Scientist: The target is a bacterial response regulator: MGLKFDKISVLVVDDTISMRNLITSVLEALGVGKVFQASNGEQGYNIFCQQNPDIVLVDWLMEPMNGIELTQKIRTTPGSPNKMVPIILVTGYSARPRVEEARDCGVTEFLVKPFAATDLTRRLQHVVNNPRNFIDYNGYFGPDRRRKADENYDGPRRREDDFDDAWSVG

The starting minibinder is: MSSSFKRRFKEVLRPLFEALLKLAKRFFSKSDKDDPENEEQFFDFAQFLEGSVDSVYDEEDFEIALRIFQAVFGRTIKQFKKSSQ

Predicted starting complex, target first:
């Protein structure tokens, strides 16, 4: 009920078979129209170019080509079919000190392991319901991370929810 | 929460969660016992299952969780059959 994912496609890139299958099972159960799978960033980019998915969900640590390198390639390569595709980076707790690095590469949202089905569902809903505008400024090409309604903004700024949403400690 | 809902939760969703947890525990304990990534992968999988059960508050949540767990169960069995061959 309520969720309308039947017309979207998602590419899942994760070298861990169990996690890749888990995420795929959730997406299929939510009624996602098409799910593509890749086991590393190189395969992920090839499938991305072939299929032009509406969303990319990618694990950070992979070989060859990790999730950050895949993000950079999607955002910067002239042949990329959609440089503005929403990219959700799946990452472990230990990657928290590197969140700023990931955001500077143009990642759209984070999903922190361990996660529940509802965490994945909420990220998917958020990305679908809140498309991000992109900016190209001072070597950064990625989602606009400025706070609302700042007409005099002259560069990227960190939003509170961009920085700590996935790693908030209660 | 109706008594019918509470019964379906106890009789369907909880047992499915427990069966899937048992299956996963066997898989991750037998795949590569010396690989610390297997312990992390099992932890992530187990936390996914437990958190997903704990997030069920109404019948809509229940139906979504049931569908997800059935899909996860089916794929996990296929994965285990490949590993044991």
């Amino acid at each position: 009920m309520g969720l309308k994912f039947d017309k979207i496609s998602v590419l899942v890139v994760d070298d861990t078979i169990s996690m890749r299958n888990l995420i795929t099972s959730v997406l299929e159960a939510l009624g996602v129209g098409k799910v593509f799978q890749a086991s590393n960033g190189e395969q992920g980019y090839n499938i991305f170019c072939q299929q032009n998915p509406d969303i990319v969900l990618v694990d950070w640590l992979m070989e060859p080509m990790n999730g950050i390198e895949l993000t950079q390639k999607i955002r910067t390569t002239p042949g990329s079919p959609n440089k503005m595709v929403p990219i959700i980076l799946v990452t472990g707790y230990s990657a928290r000190p590197r969140v700023e690095e990931a955001r500077d590469c143009g990642v759209t949202e984070f999903l922190v392991k361990p996660f529940a089905a509802t965490d994945l569902t909420r990220r998917l809903q958020h990305v679908v319901n809140n498309p991000r505008n992109f900016i190209d400024y001072n070597g950064y090409f990625g989602p606009d991370r400025r706070r609302k309604a700042d007409e005099n903004y002259d560069g990227p700024r960190r939003r509170e929810d961009d920085f700590d949403d996935a790693w908030s400690v209660g | 929460m109706s008594s019918s809902f509470k019964r379906r939760f106890k009789e369907v969703l909880r047992p499915l969660f427990e069966a899937l947890l048992k299956l996963a525990k066997r898989f991750f304990s037998k795949s590569d016992k010396d690989d610390p990534e297997n312990e992390e992968q099992f932890f992530d999988f187990a936390q996914f299952l437990e958190g997903s059960v704990d997030s069920v508050y109404d019948e809509e949540d229940f139906e979504i969780a049931l569908r997800i767990f059935q899909a996860v169960f089916g794929r996990t069995i296929k994965q285990f059959k490949k590993s044991s061959q």

Colleague: All the structures and outcomes here are computed, so every statement about binding is a prediction, not a measurement.

Scientist: Does D44E+E60L improve recognition of the target?

Colleague: No, predicted recognition is far worse, and the parent stays. The binder's Asp44, in helix 2, lies against target Lys113, while Glu60 in helix 3 only grazes target Met1. One mutation lengthens an acidic side chain and the other trades a charge for a hydrocarbon. The variant has no reliable placement on the target, so its contacts cannot show which matters.

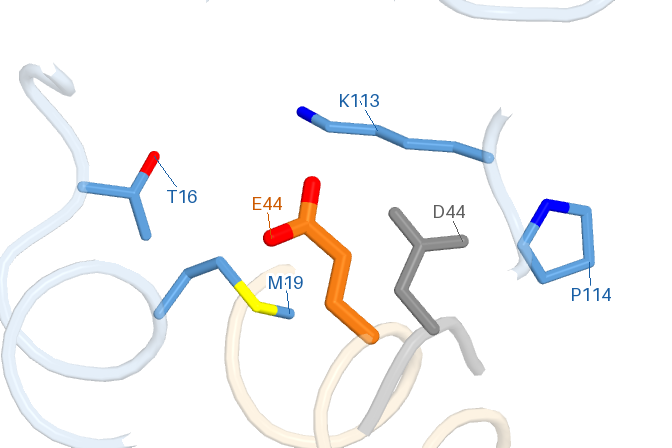
D44E near target Met19, Lys113 and Pro114, with the old side chain gray, the new one orange and target residues blue. The close-ups each come from a single predicted structure, whose polar contacts are dashed; the description keeps to bonds found in a majority of the models.

Scientist: Does F28Y+I64V favor or disfavor binding?

Colleague: It disfavors predicted binding and is dropped. The binder's Phe28, in helix 1, rests against target Ser18, and Ile64 in helix 3 just brushes target Leu30. Tyrosine adds a hydroxyl that may be awkward to accommodate, and valine shortens an already marginal reach. Both explanations are tentative, since the variant's position is uncertain.

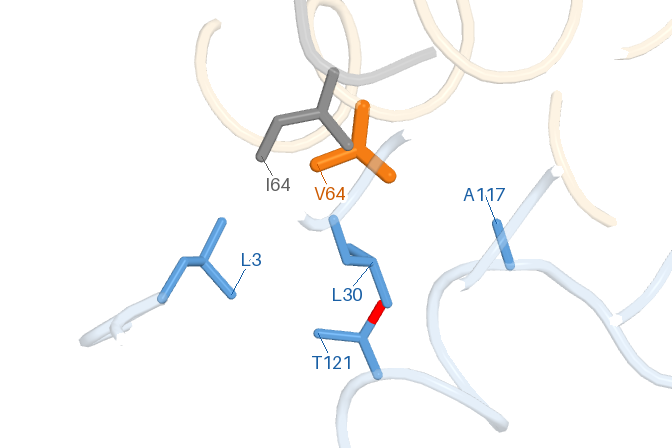
I64V beside target Leu30, Ala117 and Thr121.

Scientist: What is the net effect of I64F+I68V?

Colleague: A large predicted gain, making this the new parent. Where Ile64 hardly reached target Leu30, Phe64 covers target Ala29, Leu30 and Ala117. A helical turn away, the smaller Val68 keeps the isoleucine's contacts with target Val26, Ala29 and Ala117. The ring plausibly fills an underused hydrophobic patch while valine leaves it room, though the two are not separated. The gain comes despite binder Val72 losing its packing against target Ser25, and binder Arg75 its hydrogen bond to that serine.

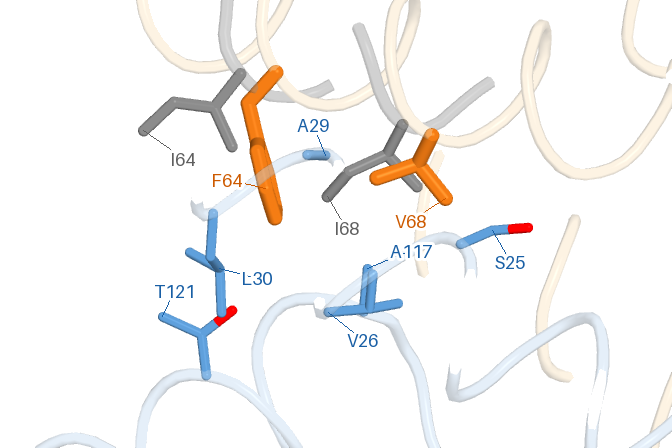
I64F+I68V with target Val26, Ala29, Leu30 and Ala117.

Scientist: Is Q41L+S52Y bad news for binding?

Colleague: Yes, predicted binding suffers badly, so the parent stands. In the binder's helix 2, Gln41 meets target Thr16 and Ser52 hydrogen-bonds to the backbone of target Ala117. Leucine removes a polar amide, and tyrosine puts a bulky ring where a short side chain approaches the target's main chain. Crowding there is plausible, but no dependable complex emerges to confirm it.

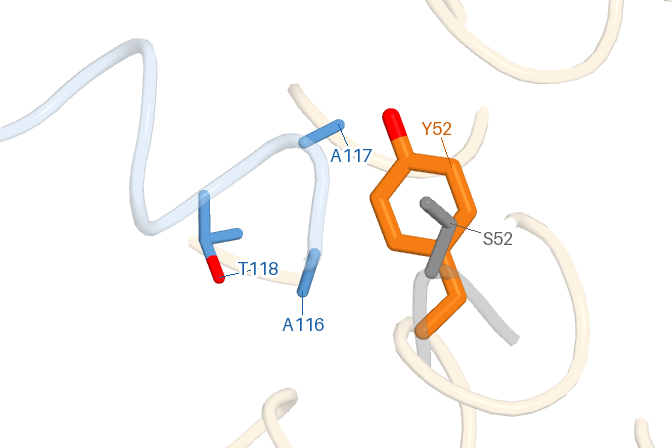
S52Y next to target Ala116, Ala117 and Thr118.

Scientist: Would E40Q+Q79M disrupt binding?

Colleague: No, it enhances predicted binding, and both mutations carry forward. In helix 3, the binder's Gln79 touched target Ile17 and hydrogen-bonded to target Asn21. Met79 gives up that bond but lies against target Ile17 and Ser18, and its flexible nonpolar chain may suit the isoleucine better. Position 40 in helix 2 has no lasting target contact before or after, but it loses a negative charge, which could also contribute.

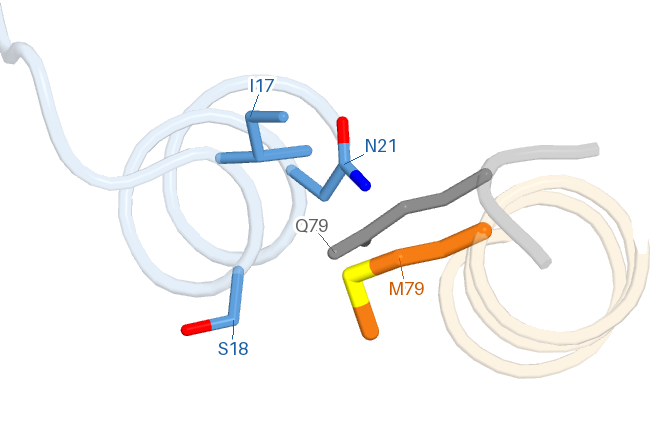
Q79M alongside target Ile17, Ser18 and Asn21.

Scientist: Does Q41L+D61E undermine what the parent does well?

Colleague: Yes, severely in the prediction, and it is discarded with no clear binding arrangement. The binder's Asp61, in helix 3, has no persistent target contact, and glutamate preserves its charge. Suspicion therefore falls on replacing Gln41 beside target Thr16, particularly as Q41L now appears in two unfavorable pairs. That polar site may prefer an amide to a branched hydrocarbon.

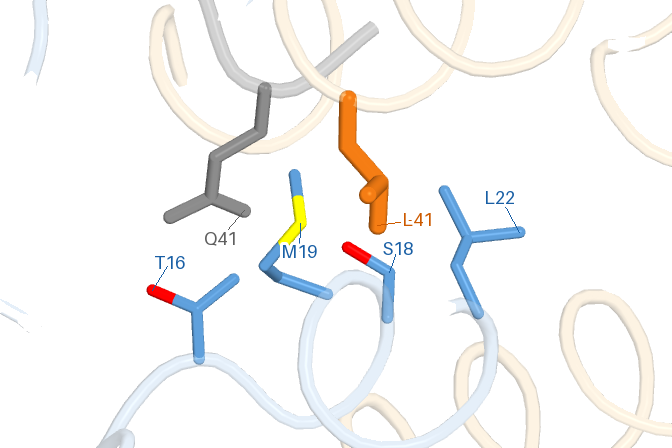
Q41L near target Thr16, Ser18 and Met19, with the variant laid onto the earlier design's pose.

Scientist: Does R14E+G51A give better recognition?

Colleague: No, modelled recognition worsens, and we keep the parent. The charge reversal at binder position 14, in helix 1, makes no steady target contact either way. In helix 2, Ala51 presses against target Ala116, which glycine only skimmed, and binder Phe64 picks up target Thr118. However, the binder's Phe43, Asp44 and Ser55 lose their packing against target Pro114, Lys113 and Thr118, respectively. The added methyl may prop helix 2 away, though the charge change could matter too.

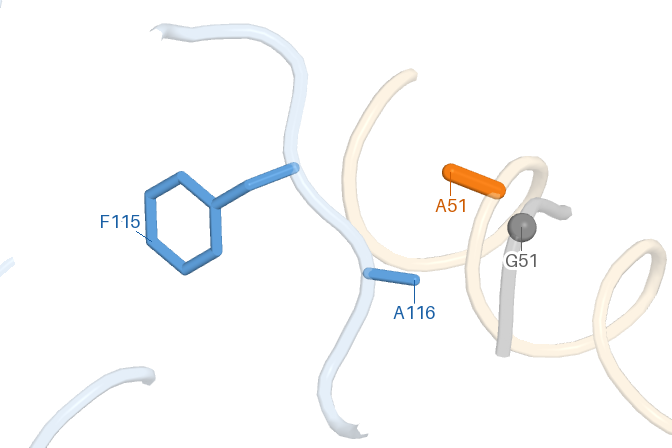
G51A facing target Phe115 and Ala116.

Scientist: Which way does F45W+V72T move binding?

Colleague: Strongly downward in the prediction, so it is set aside. The binder's Phe45 in helix 2 and Val72 in helix 3 both contact target Leu22. Trp45 keeps that contact and adds target Ser18. Thr72 hydrogen-bonds to target Ser25, where valine already had a backbone hydrogen bond, but it loses Leu22. Swapping a methyl for a hydroxyl may weaken this hydrophobic cluster, or the larger tryptophan may fit poorly despite its extra contact.

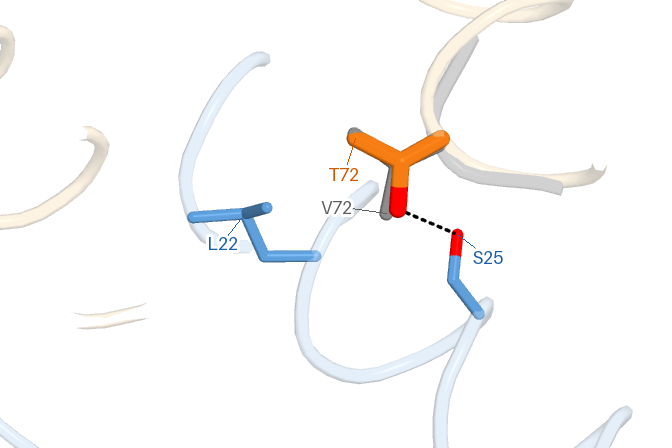
V72T beside target Leu22 and Ser25.

Scientist: What does D44Y do to binding overall?

Colleague: It has essentially no predicted effect, and the parent keeps Asp44. The binder's aspartate lies against target Lys113, whereas tyrosine spreads across target Met19, Lys113 and Pro114. The added surface may simply offset the loss of a negative charge near the lysine. Touching more residues is not automatically a benefit.

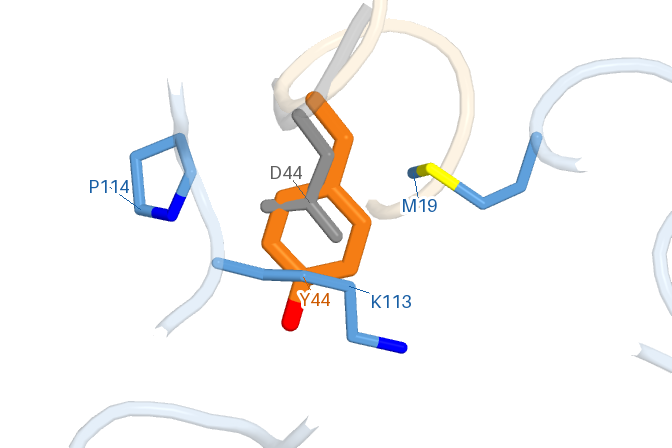
D44Y with target Met19, Lys113 and Pro114.

Scientist: Does F48L+V72Q spell trouble?

Colleague: Yes, predicted binding falls sharply, and neither mutation is kept. The binder's Phe48, in helix 2, bridges target Leu22 and Val26 on a helix and the stretch of Phe115, Ala116 and Ala117. Leucine is hydrophobic but lacks the ring's breadth, while Gln72 puts a longer, polar chain where valine met target Leu22. Both could weaken the central packing, but the variant cannot be placed with confidence.

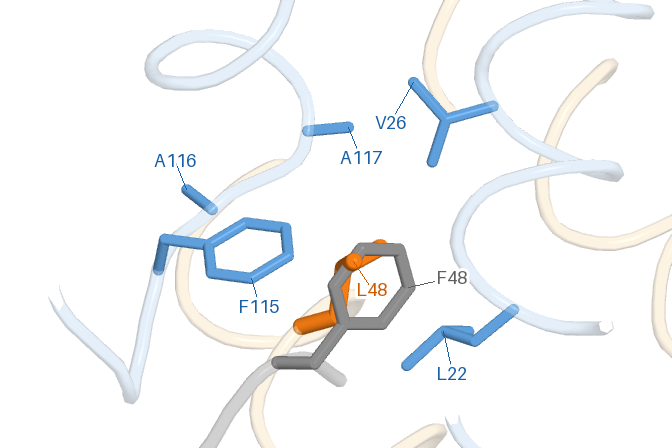
F48L among target Leu22, Val26, Phe115, Ala116 and Ala117.

Scientist: Would F28S+F64M disturb binding?

Colleague: Yes, the predicted disruption is large, and the parent remains. The binder loses one ring against target Ser18 and another against target Ala29, Leu30 and Ala117. Serine is much smaller, and methionine, though nonpolar, lacks a rigid flat face. With no trustworthy arrangement for the variant, the cost cannot be divided between them.

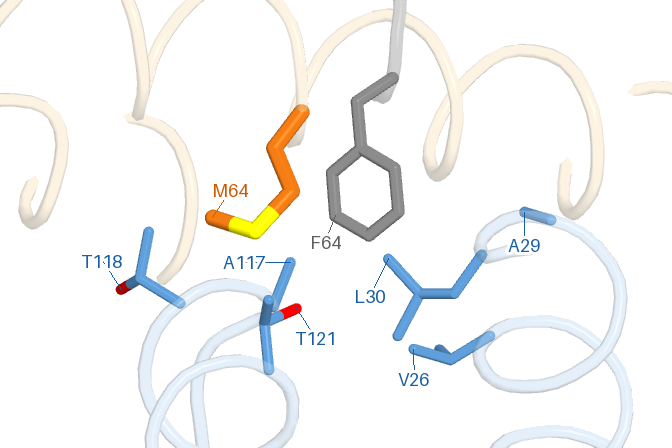
F64M near target Ala29, Leu30 and Ala117.

Scientist: Does Q47M+F48L erode the parent's strengths?

Colleague: Yes, it is predicted to bind far worse and is dropped, its position unresolved. The binder's Gln47, in helix 2, leans on target Pro114, which methionine could in principle also do. Leucine again replaces the ring spanning target Leu22, Val26 and Phe115 through Ala117. Two large losses sharing F48L suggest the ring matters, without isolating it.

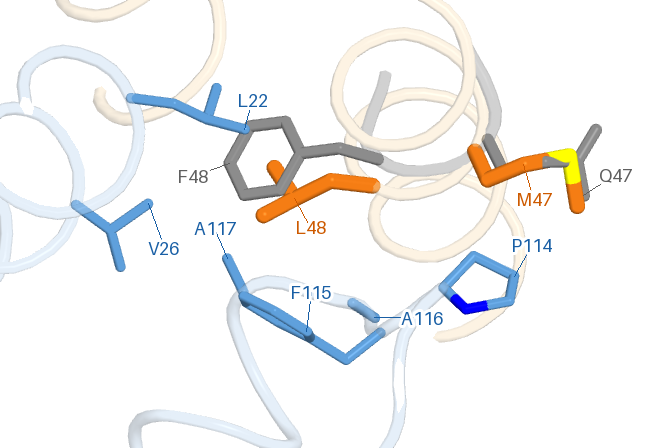
Q47M+F48L with target Leu22, Val26, Pro114 and Phe115.

Scientist: Is the target recognized better with F48E+F64Q?

Colleague: No, predicted recognition drops steeply, so the parent holds. These two binder phenylalanines flank target Ala117, with Phe48 also covering target Leu22 and Val26, and Phe64 target Ala29 and Leu30. Burying a charge and an amide against such nonpolar surface would cost them their bonds to water with little in return. That is an inference, as no convincing complex is found.

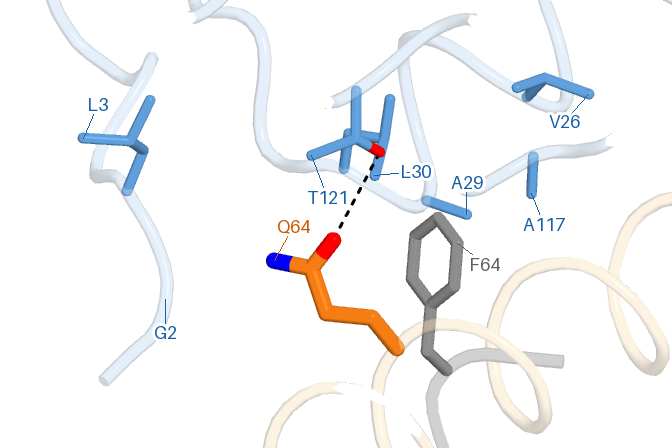
F64Q beside target Val26, Ala29, Leu30 and Ala117.

Scientist: Does F45L+A71G help or hinder binding?

Colleague: It greatly hinders predicted binding and is not adopted. The binder's Phe45 sat firmly against target Leu22, and Ala71 in helix 3 against target Ser25. Leu45 and Gly71 only graze those partners. Both remove packing volume, and glycine may also loosen the helix. A new hydrogen bond from binder Gln41 to target Ser18 does not appear to compensate.

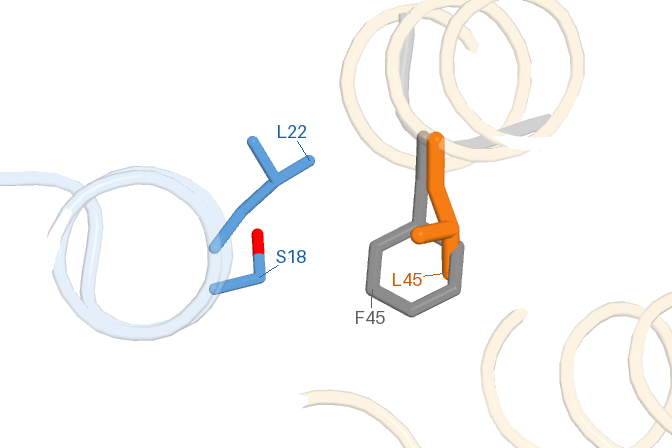
F45L near target Ser18 and Leu22.

Scientist: On balance, what comes of F64A+R67H?

Colleague: A large predicted loss, leaving the parent unchanged. Alanine strips away the binder's ring over target Ala29, Leu30 and Ala117. Nearby in helix 3, Arg67 hydrogen-bonds to the backbone of target Ala29, which the shorter histidine may not reach. Either loss could release this end of the interface, although the variant's placement is too uncertain to tell.

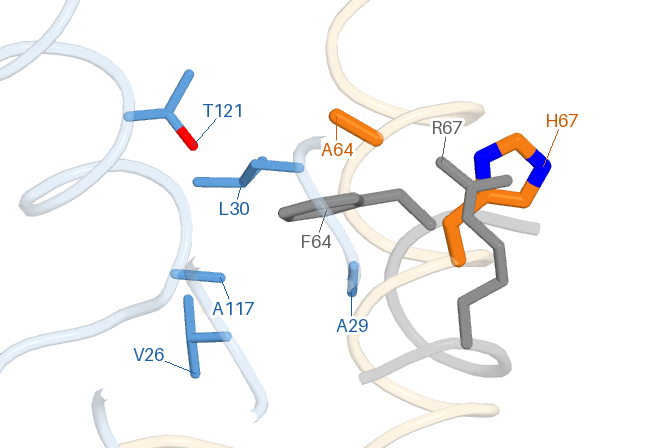
F64A+R67H with target Ala29, Leu30 and Ala117.

Scientist: Is Q41N+S55G bad for binding?

Colleague: Yes, very much so in the prediction, and it is discarded without a settled position on the target. Asparagine keeps the amide of binder Gln41 but has less reach toward target Thr16. Glycine removes the side chain of binder Ser55, a helix 2 residue that touches and hydrogen-bonds to target Thr118. Length at 41 may matter as well as polarity, but the change at 55 could explain the loss alone.

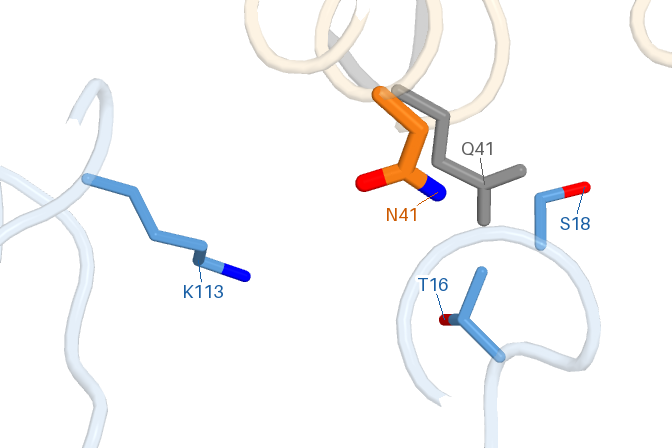
Q41N near target Thr16, Ser18 and Lys113.

Scientist: Would F80I interfere with binding?

Colleague: No, predicted binding improves, and this becomes the parent. Neither phenylalanine nor isoleucine at binder position 80, in helix 3, holds a steady contact with the target. Elsewhere, binder Val72 regains its packing against target Ser25. The smaller side chain may let the helix settle differently, but direct contacts at 80 do not explain the gain.

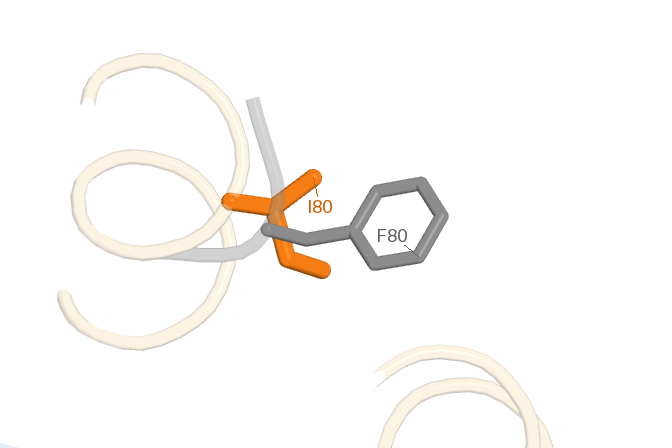
F80I, with no target residue close enough to be drawn.

Scientist: Does Q41L+V72T undercut the parent?

Colleague: Yes, predicted binding is far weaker, and the parent is retained. The binder loses its amide beside target Thr16 and gains a hydroxyl where Val72 fits against target Leu22 and Ser25. No reliable complex is available to inspect. Both mutations have appeared in other unfavorable pairs, consistent with a polar preference at 41 and a nonpolar one at 72.

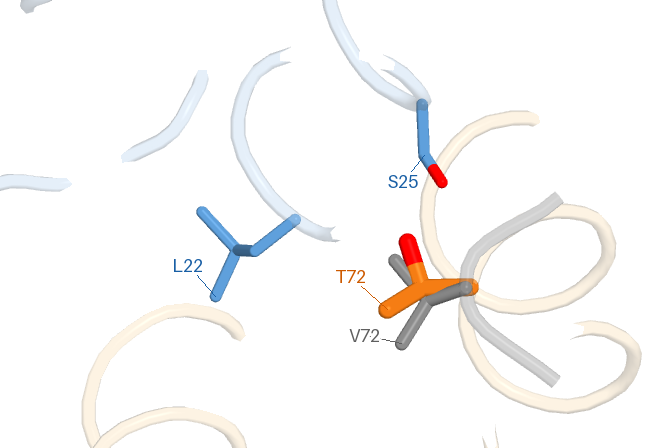
V72T next to target Leu22 and Ser25.

Scientist: Which design is best overall?

Colleague: The one carrying E40Q+I64F+I68V+Q79M+F80I, which has a confidently modelled interface and is predicted to bind far better than the start: MSSSFKRRFKEVLRPLFEALLKLAKRFFSKSDKDDPENEQQFFDFAQFLEGSVDSVYDEEDFEFALRVFQAVFGRTIKMIKKSSQ

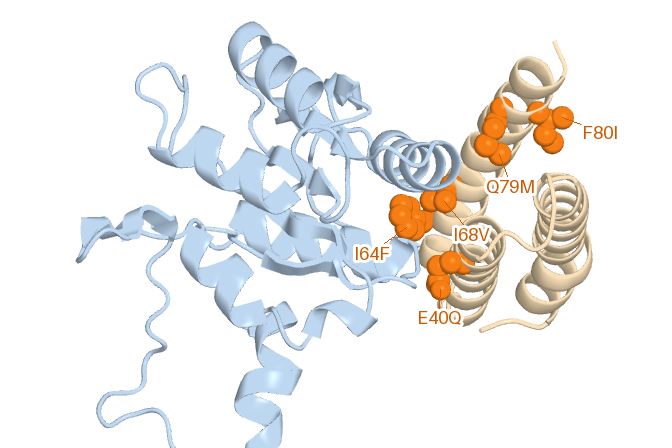
The whole final complex, with the target pale blue, the binder pale orange and side chains that differ from the start as orange spheres.

Scientist: So what does this target want from a binder?

Colleague: The predictions favor close hydrophobic coverage of target Leu22, Val26, Ala29, Leu30 and Ala117. On the binder, that means phenylalanines at 45, 48 and 64, with compact Val68, Ala71 and Val72 alongside. Phe28 and Met79 extend the coverage to target Ser18 and, for the methionine, Ile17, while isoleucine is favored over phenylalanine at 80, apparently indirectly.

Around that core, the best model keeps polar binder residues: Gln41 at target Thr16, Ser52 and Arg67 bonded to the backbone of target Ala117 and Ala29, Ser55 bonded to target Thr118, and Arg75 in a salt bridge with target Glu28. Binder position 44 accepts aspartate or tyrosine.

The predictions argue against shrinking the central rings, putting polar groups at binder positions 48, 64 or 72, placing leucine at 41, or adding bulk at 51 and 52. Most of that evidence comes from paired mutations, so the overall pattern is firmer than any single assignment.